# Nanobody substitutions against a bacterial antibiotic biosynthesis monooxygenase

Target, antibiotic biosynthesis monooxygenase: MAHTQQVDLIFRYKVKDGMDDIFQNYLDIVLALVQEKEPYVLEYSIFKQADGSYLQHERYINEDAVVQHLNVTAEGQKYFHLAADILDVMAVGETNAEFWKQFEGPHFVRYSRLHQLQRA

Starting nanobody binder, numbered sequentially along the chain: EVQLVESGGGLVQPGRSLTLSCAASGSGFELFNMGWYRQAPGKQRELVAAIYRTDTKYADSVKGRFTISRDNAKNSIYLQMNSLRPEDTALYYCARGDIFFGNVLYWGQGTQVTVSS

The two are predicted to dock like this:
């Protein structure tokens, strides 16, 4: 069944020079919490390009799940922000709520869902 | 879009106290780094106090005299300013951080605090 309130975050970032071990702390904390405590997180994928930049795709059942993820993983998020610089962010899906309009930076883009096909 | 509305500024005598308030629009208030900045005439805007969850930071010039607090149910932060001095005279701004981009701040319009004998 498709989640009409589903929202995804897709963002690119680079890990700062000398911060690989701090970035690993982020991964250790957050991936374990997502796996063990956060069934409302439907996708949490991290990809690395040859130039050292990262692409990360997160999928949530709804906006409340995003808020809960950020609360549950707050300690890990501190390590992420110490270790990495976000280059741009895309939010896709149910993105017209007041929460998403708070993020109007020059590299933040919102797309509303037009269609979705998912295999069960 | 974020809206931050400061209140509580005014004219006070040295040694007195004042409480500033800032109400923020939007959901997820508890997620954001919040702070008070001030700008005196002819000077650059400077951090006064910041709060992230329960962690607080203060400028050295106000430590022990000012207290930042937050009430997540009211989407608000406060600045209790005790033992005010003439050098505390400034336009005080509420600020909210961004959870994605670490150097981006969103600003209120400011509330004036004037400390004069």
């Amino acid at each position: 069944m498709a989640h009409t309130q589903q929202v995804d975050l897709i963002f690119r970032y680079k890990v700062k020079d000398g911060m690989d071990d701090i970035f690993q702390n982020y991964l250790d904390i957050v991936l374990a919490l997502v796996q063990e405590k956060e069934p409302y997180v439907l996708e949490y994928s991290i990809f690395k390009q040859a130039d050292g930049s990262y692409l990360q795709h997160e999928r949530y059942i709804n906006e409340d799940a995003v808020v809960q993820h950020l609360n549950v993983t707050a300690e890990g998020q501190k390590y992420f922000h110490l270790a990495a610089d976000i280059l741009d962010v895309m939010a896709v899906g149910e993105t017209n709520a007041e929460f998403w309009k708070q993020f109007e930076g020059p590299h933040f883009v919102r797309y509303s869902r037009l269609h979705q096909l998912q295999r069960a | 879009e974020v809206q931050l509305v400061e209140s509580g500024g005014g004219l006070v005598q040295p040694g007195r106290s004042l409480t500033l308030s800032c109400a923020a629009s939007g959901s997820g208030f508890e997620l954001f780094n919040m702070g008070w900045y001030r700008q005196a005439p002819g000077k650059q805007r400077e951090l006064v106090a910041a709060i992230y969850r329960t962690d607080t930071k203060y400028a050295d010039s106000v430590k022990g005299r000012f207290t930042i607090s937050r009430d997540n149910a009211k989407n608000s932060i406060y600045l209790q300013m005790n033992s005010l001095r003439p050098e505390d005279t400034a336009l005080y701004y509420c600020a909210r951080g961004d959870i994605f981009f670490g150097n981006v701040l969103y600003w209120g319009q400011g509330t004036q605090v004037t400390v004069s004998s």

All structures, and all gains, losses and ties in binding, are computed rather than measured.

## Candidate 1

Binder Gly28 and Asp98 only graze target Phe99 and Phe103, respectively. Does phenylalanine in place of Gly28, with histidine in place of Asp98, affect binding?

Result: It seems to: predicted binding improves, and this becomes the reference, the design to beat. Phe28 rests against target Val67, Phe99 and Gln102, while His98 hydrogen-bonds to the target backbone at Phe103 and Glu104. Either ring may help by covering more surface, although binder Ser27 and Leu31 give up contacts.

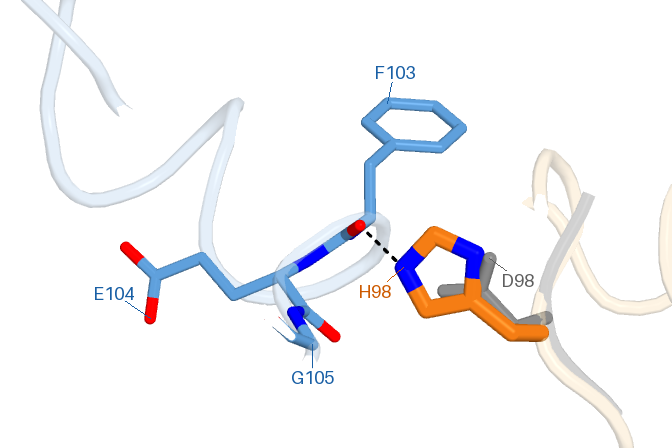
Histidine (orange) in place of Asp98 (gray), with target Phe103, Glu104 and Gly105 (blue). These views use one predicted model apiece and draw its polar contacts as dashes; some don't hold up in repeat predictions, and the text doesn't count them.

## Candidate 2

Binder Phe28 touches target Val67, Phe99 and Gln102; binder Arg53 hydrogen-bonds to target Asn71 and the Leu70 backbone. With leucine in place of Phe28 and threonine in place of Arg53, is binding increased, decreased or unchanged?

Result: Decreased, by prediction. Leu28 still meets the target, but Thr53 makes no lasting contact, probably being too short to form arginine's hydrogen bonds.

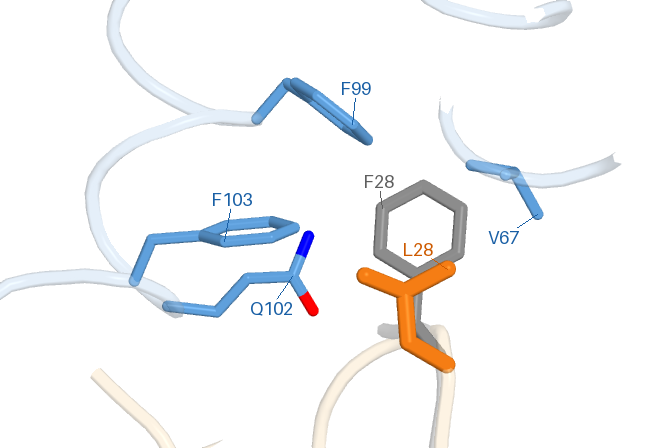
Leucine in place of Phe28, with target Val67, Phe99, Gln102 and Phe103.

## Candidate 3

Binder Leu105 brushes target Glu104, and binder Tyr106 brushes target Lys101. Does aspartate in place of Leu105, with lysine in place of Tyr106, gain or lose affinity?

Result: The candidate gains predicted affinity and becomes the reference. Neither new residue touches the target consistently, so contacts do not explain the gain.

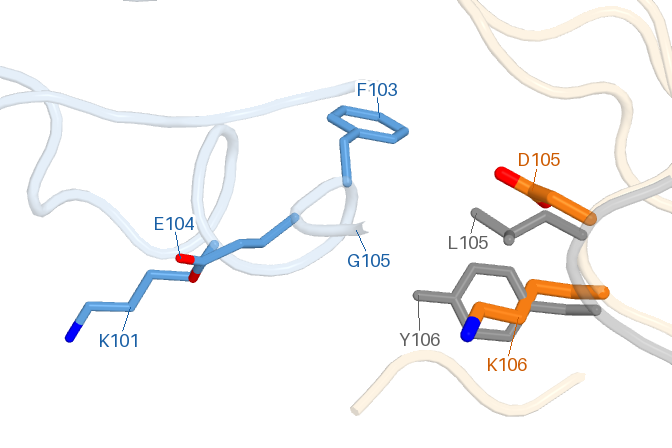
Aspartate and lysine in place of Leu105 and Tyr106, with target Lys101 and Glu104.

## Candidate 4

Binder Phe28 lies against target Val67 and Phe99, while binder Asp105 has no regular partner. Is the binder improved by leucine in place of each?

Result: It appears not; predicted binding is about the same, and the reference stays. Leu28 covers the same patch plus target Gln102 and Phe103, suggesting that an aromatic ring is optional here.

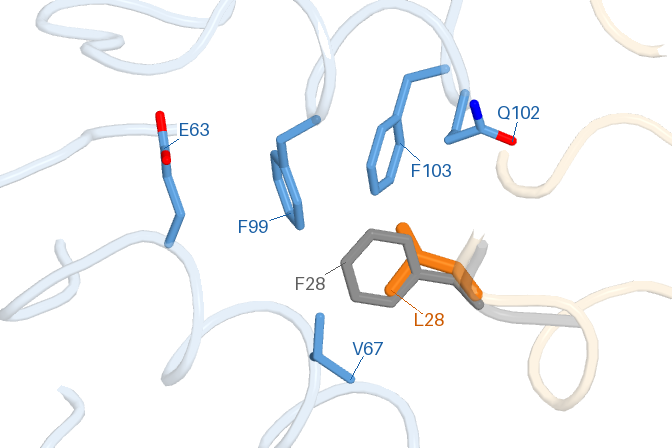
Leucine in place of Phe28, with target Val67, Phe99, Gln102 and Phe103.

## Candidate 5

Binder Phe100 nestles among target Phe11, Val89 and Phe108; binder Asp105 holds no contact. Does tyrosine in place of Phe100, with leucine in place of Asp105, affect binding?

Result: It seems to: predicted binding weakens sharply, and no reliable bound arrangement emerges. Candidate 4 tolerates Leu105, so suspicion falls on tyrosine, whose hydroxyl may be costly to bury in a hydrophobic pocket.

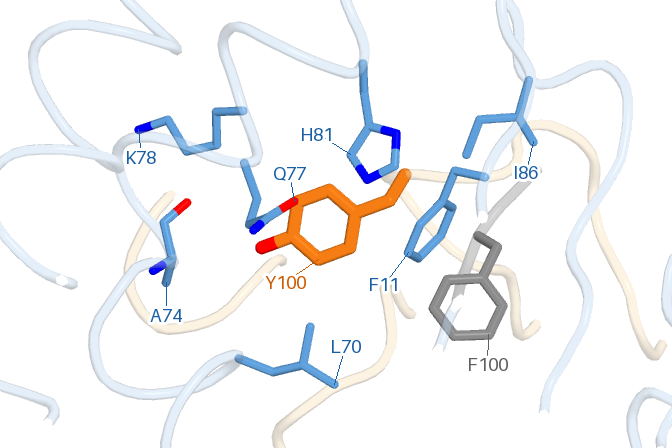
Tyrosine in place of Phe100, overlaid on the reference pose, with target Phe11, Leu70 and His81.

## Candidate 6

Binder Phe28 contacts target Val67 and Phe99, and binder Phe100 occupies the pocket. With methionine in place of Phe28 and valine in place of Phe100, is binding increased, decreased or unchanged?

Result: Greatly decreased, by prediction. Met28 keeps the old partners. Val100 touches target Phe11, Phe103 and, through its backbone, His81, but loses Val89 and Phe108, so it probably underfills the pocket.

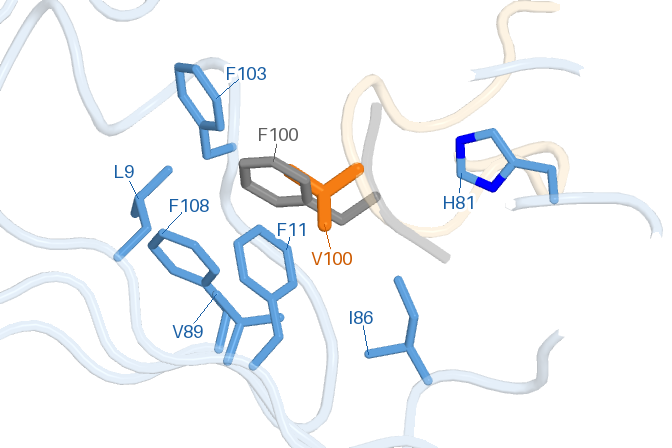
Valine in place of Phe100, with target Phe11, His81, Val89 and Phe108.

## Candidate 7

Binder Phe32 and Ile99 both lean on target Phe103, the isoleucine also on target Leu70. Does leucine in place of Phe32, with arginine in place of Ile99, gain or lose affinity?

Result: The candidate loses much predicted affinity and cannot be placed with confidence. A charge among hydrophobic residues, the missing aromatic ring, or both could be responsible.

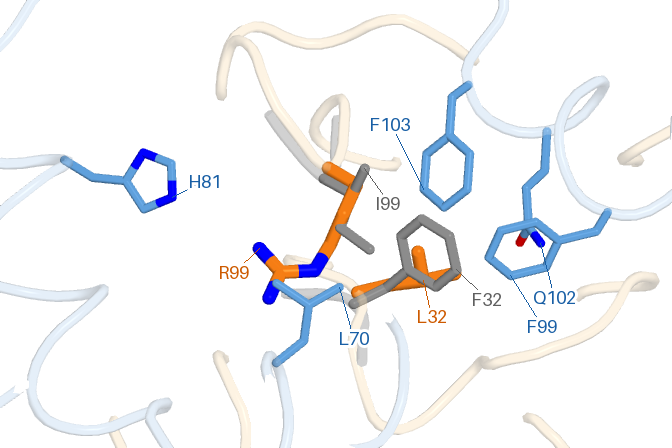
Arginine and leucine in place of Ile99 and Phe32, with target Leu70 and Phe103.

## Candidate 8

Binder Arg96 skims target Gln102, and binder Phe100 contacts target Phe11, Val89 and Phe108. Is the binder improved by tyrosine in place of each?

Result: It appears not; predicted binding is far worse, with no dependable model of the complex. This echoes candidate 5 and suggests that the pocket disfavors a hydroxyl, though Tyr96 may contribute.

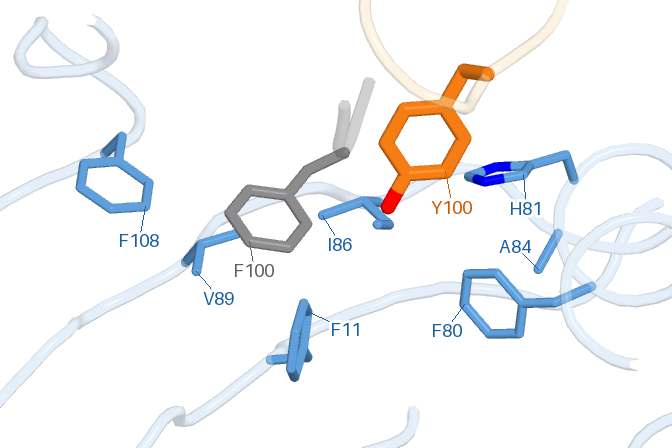
Tyrosine in place of Phe100, overlaid on the reference pose, with target Phe11, Val89 and Phe108.

## Candidate 9

Binder Ser27 lacks a stable contact, while binder Phe101 touches target Ile86, Val89 and His107. Does arginine in place of Ser27, with threonine in place of Phe101, affect binding?

Result: It seems to: predicted binding improves, and both substitutions enter the reference. Arg27 lies against target Gln102 and forms a backbone hydrogen bond with it; Thr101 retains only target His107. Binder Phe100 now also reaches target Leu9 and Leu70, perhaps because a smaller neighbor lets it settle deeper.

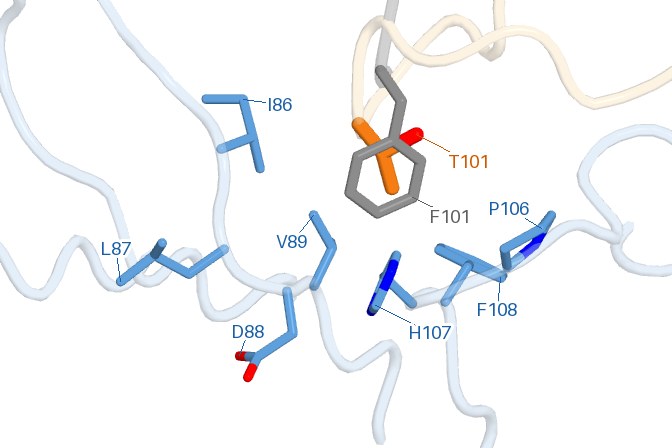
Threonine in place of Phe101, with target Ile86, Val89 and His107.

## Candidate 10

Binder Tyr52 touches target Lys78 and hydrogen-bonds to the Ala74 backbone; binder Arg53 bonds to target Leu70 and Asn71. With aspartate in place of Tyr52 and glycine in place of Arg53, is binding increased, decreased or unchanged?

Result: Decreased, as modelled. Asp52 touches target Lys78 without forming a salt bridge, and Gly53 holds no contact. The lost hydrogen bonds are a likely cause.

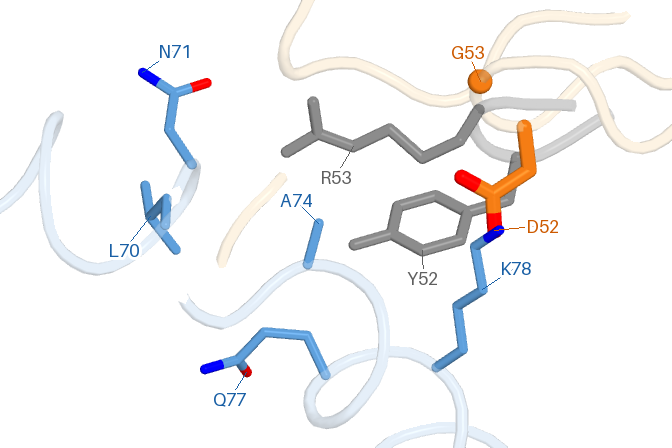
Aspartate and glycine in place of Tyr52 and Arg53, with target Asn71, Ala74 and Lys78.

## Candidate 11

Binder Arg27 engages target Gln102, and binder Leu31 meets target Leu70. Does lysine in place of Arg27, with phenylalanine in place of Leu31, gain or lose affinity?

Result: The candidate loses predicted affinity. Lys27 preserves arginine's contacts. Phe31 spreads onto target Val67 and Asn71, but binder Arg53 loses its hydrogen bond to that asparagine, suggesting that the ring crowds it.

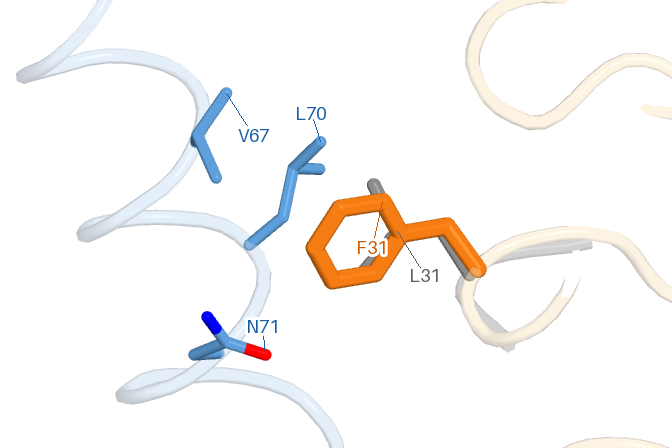
Phenylalanine in place of Leu31, with target Val67, Leu70 and Asn71.

## Candidate 12

Binder Leu31 and Arg53 both meet target Leu70, the arginine also target Asn71 and Ala74. Is the binder improved by aspartate in place of Leu31 and glutamate in place of Arg53?

Result: It appears not; predicted binding worsens greatly, and the binder's placement is uncertain. Carboxylates probably replace neither leucine's hydrophobic surface nor arginine's hydrogen-bond donors.

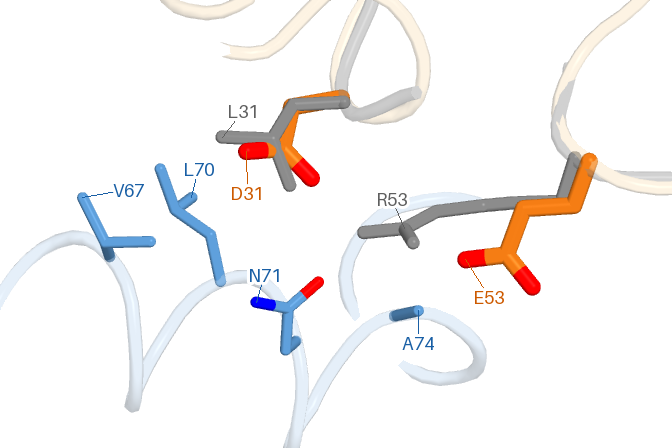
Aspartate and glutamate in place of Leu31 and Arg53, overlaid on the reference pose, with target Leu70 and Asn71.

## Candidate 13

Binder Phe32 touches target Phe103, and binder Phe100 fills a pocket that includes target Leu9, Phe11, Val66, Leu70 and Trp100. Does leucine in place of Phe32, with methionine in place of Phe100, affect binding?

Result: It seems to: predicted binding weakens severely. Leu32 disengages, and Met100 stays in the pocket but misses target Phe11, Val66, Leu70 and Trp100. Both positions may need a ring's breadth, though their effects cannot be separated.

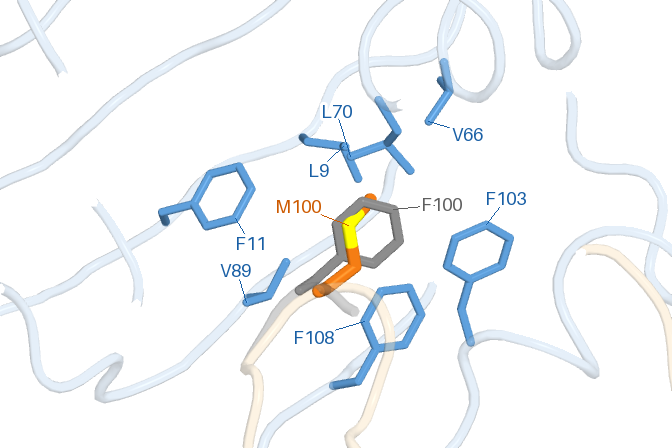
Methionine in place of Phe100, with target Leu9, Phe11, Val89 and Phe103.

## Candidate 14

Binder Gly97 and Val104 make no persistent target contact. With lysine in place of Gly97 and isoleucine in place of Val104, is binding increased, decreased or unchanged?

Result: Increased, by prediction, making this the reference. Neither new residue holds a contact that would explain it; an effect on the shape of their loop, CDR3, is one possibility.

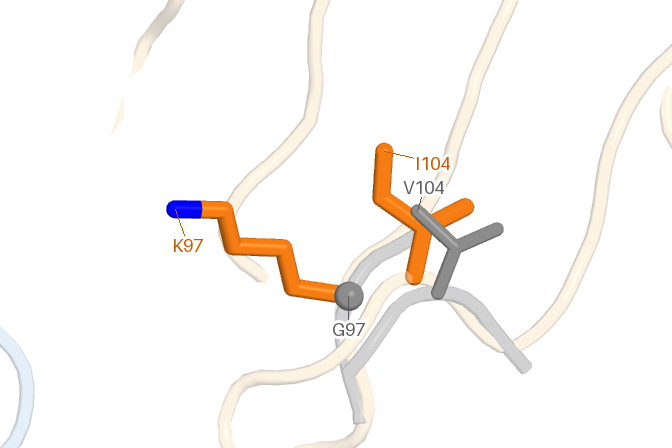
Lysine and isoleucine in place of Gly97 and Val104, with no target residue near enough to draw.

## Candidate 15

Binder Thr101 rests on target His107, and binder Gly102 grazes target His81. Does phenylalanine in place of Thr101, with proline in place of Gly102, gain or lose affinity?

Result: The candidate loses predicted affinity. Phe101 adds target Ile86, Asp88 and Val89, but binder Phe32 and His98 lose target Phe103 and Phe108, respectively. The bulky ring or rigid proline may shift the loop.

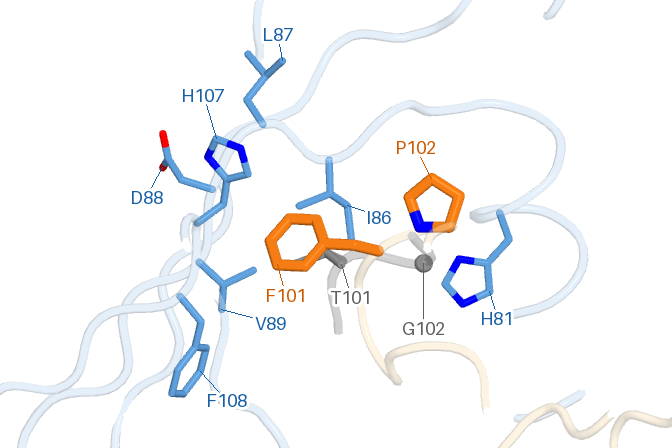
Phenylalanine and proline in place of Thr101 and Gly102, with target His81, Ile86 and His107.

## Candidate 16

Binder Tyr52 covers target Ala74 and Lys78; binder His98 touches target Phe108 and hydrogen-bonds to the Phe103 backbone. Is the binder improved by lysine in place of Tyr52 and glycine in place of His98?

Result: It appears not; predicted binding worsens. Lys52 touches only target Lys78, a like charge, Gly98 loses histidine's contacts, and binder Leu31 and Arg53 lose their hold on target Leu70. Either substitution could be responsible.

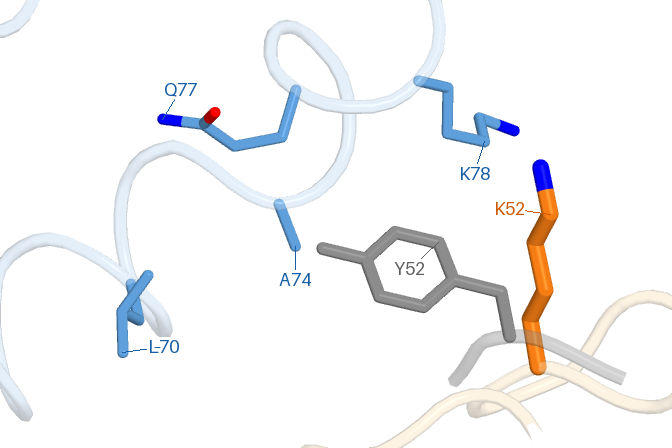
Lysine in place of Tyr52, with target Ala74 and Lys78.

## Candidate 17

Binder Leu31 meets target Leu70, and binder Thr101 meets target His107. Does asparagine in place of Leu31, with alanine in place of Thr101, affect binding?

Result: It seems to: predicted binding weakens greatly. Asn31 trades hydrophobic contact for a hydrogen bond to target Asn71, and Ala101 scarcely reaches the target. The new bond apparently cannot repay the lost packing.

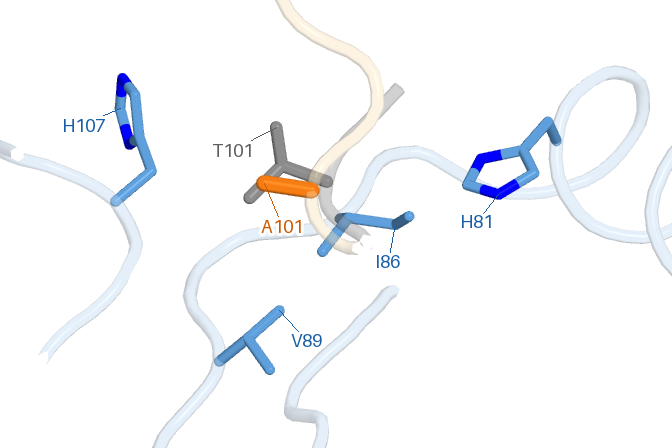
Alanine in place of Thr101, with target His81, Ile86, Val89 and His107.

## What this target wants

Candidate 14 is the best overall, predicted to bind far better than the start, with moderate confidence in its interface. It carries forward Arg27, Phe28, Lys97, His98, Thr101, Ile104, Asp105 and Lys106.

Final sequence: EVQLVESGGGLVQPGRSLTLSCAASGRFFELFNMGWYRQAPGKQRELVAAIYRTDTKYADSVKGRFTISRDNAKNSIYLQMNSLRPEDTALYYCARKHIFTGNIDKWGQGTQVTVSS

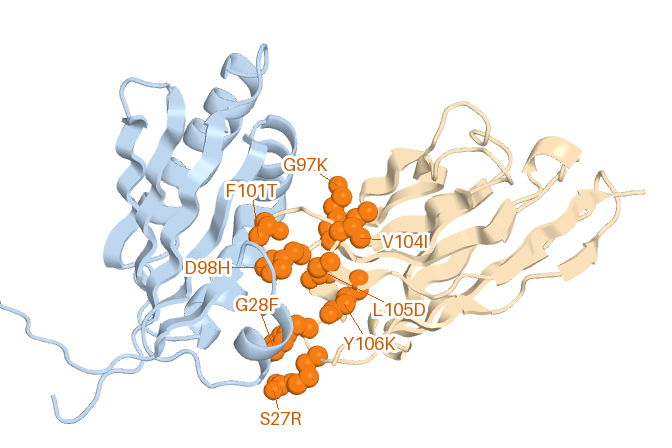
The final complex, with the target pale blue, the binder pale orange and substituted side chains as orange spheres.

The predictions favor a hydrophobic center, with binder Phe100 in the pocket around target Leu9, Phe11, Val89 and Phe108, and binder Leu31, Phe32 and Ile99 covering target Leu70 and Phe103. Binder position 28 appears to accept phenylalanine or leucine.

Around that center, they favor binder Arg53 bonding to target Asn71 and the Leu70 backbone, binder His98 bonding to the target's Phe103 backbone, and a compact binder Thr101 against target His107. Binder Tyr52 rests on target Lys78, which also forms a salt bridge with the untested binder Asp55.

Because substitutions come in pairs, single-position preferences remain inferences. The predictions disfavor candidates with tyrosine, valine or methionine at binder position 100, polar or bulkier residues at 31, leucine at 32, arginine at 99, or replacements for Tyr52 and Arg53. Extra contacts seem of little value when they disturb those of neighboring residues.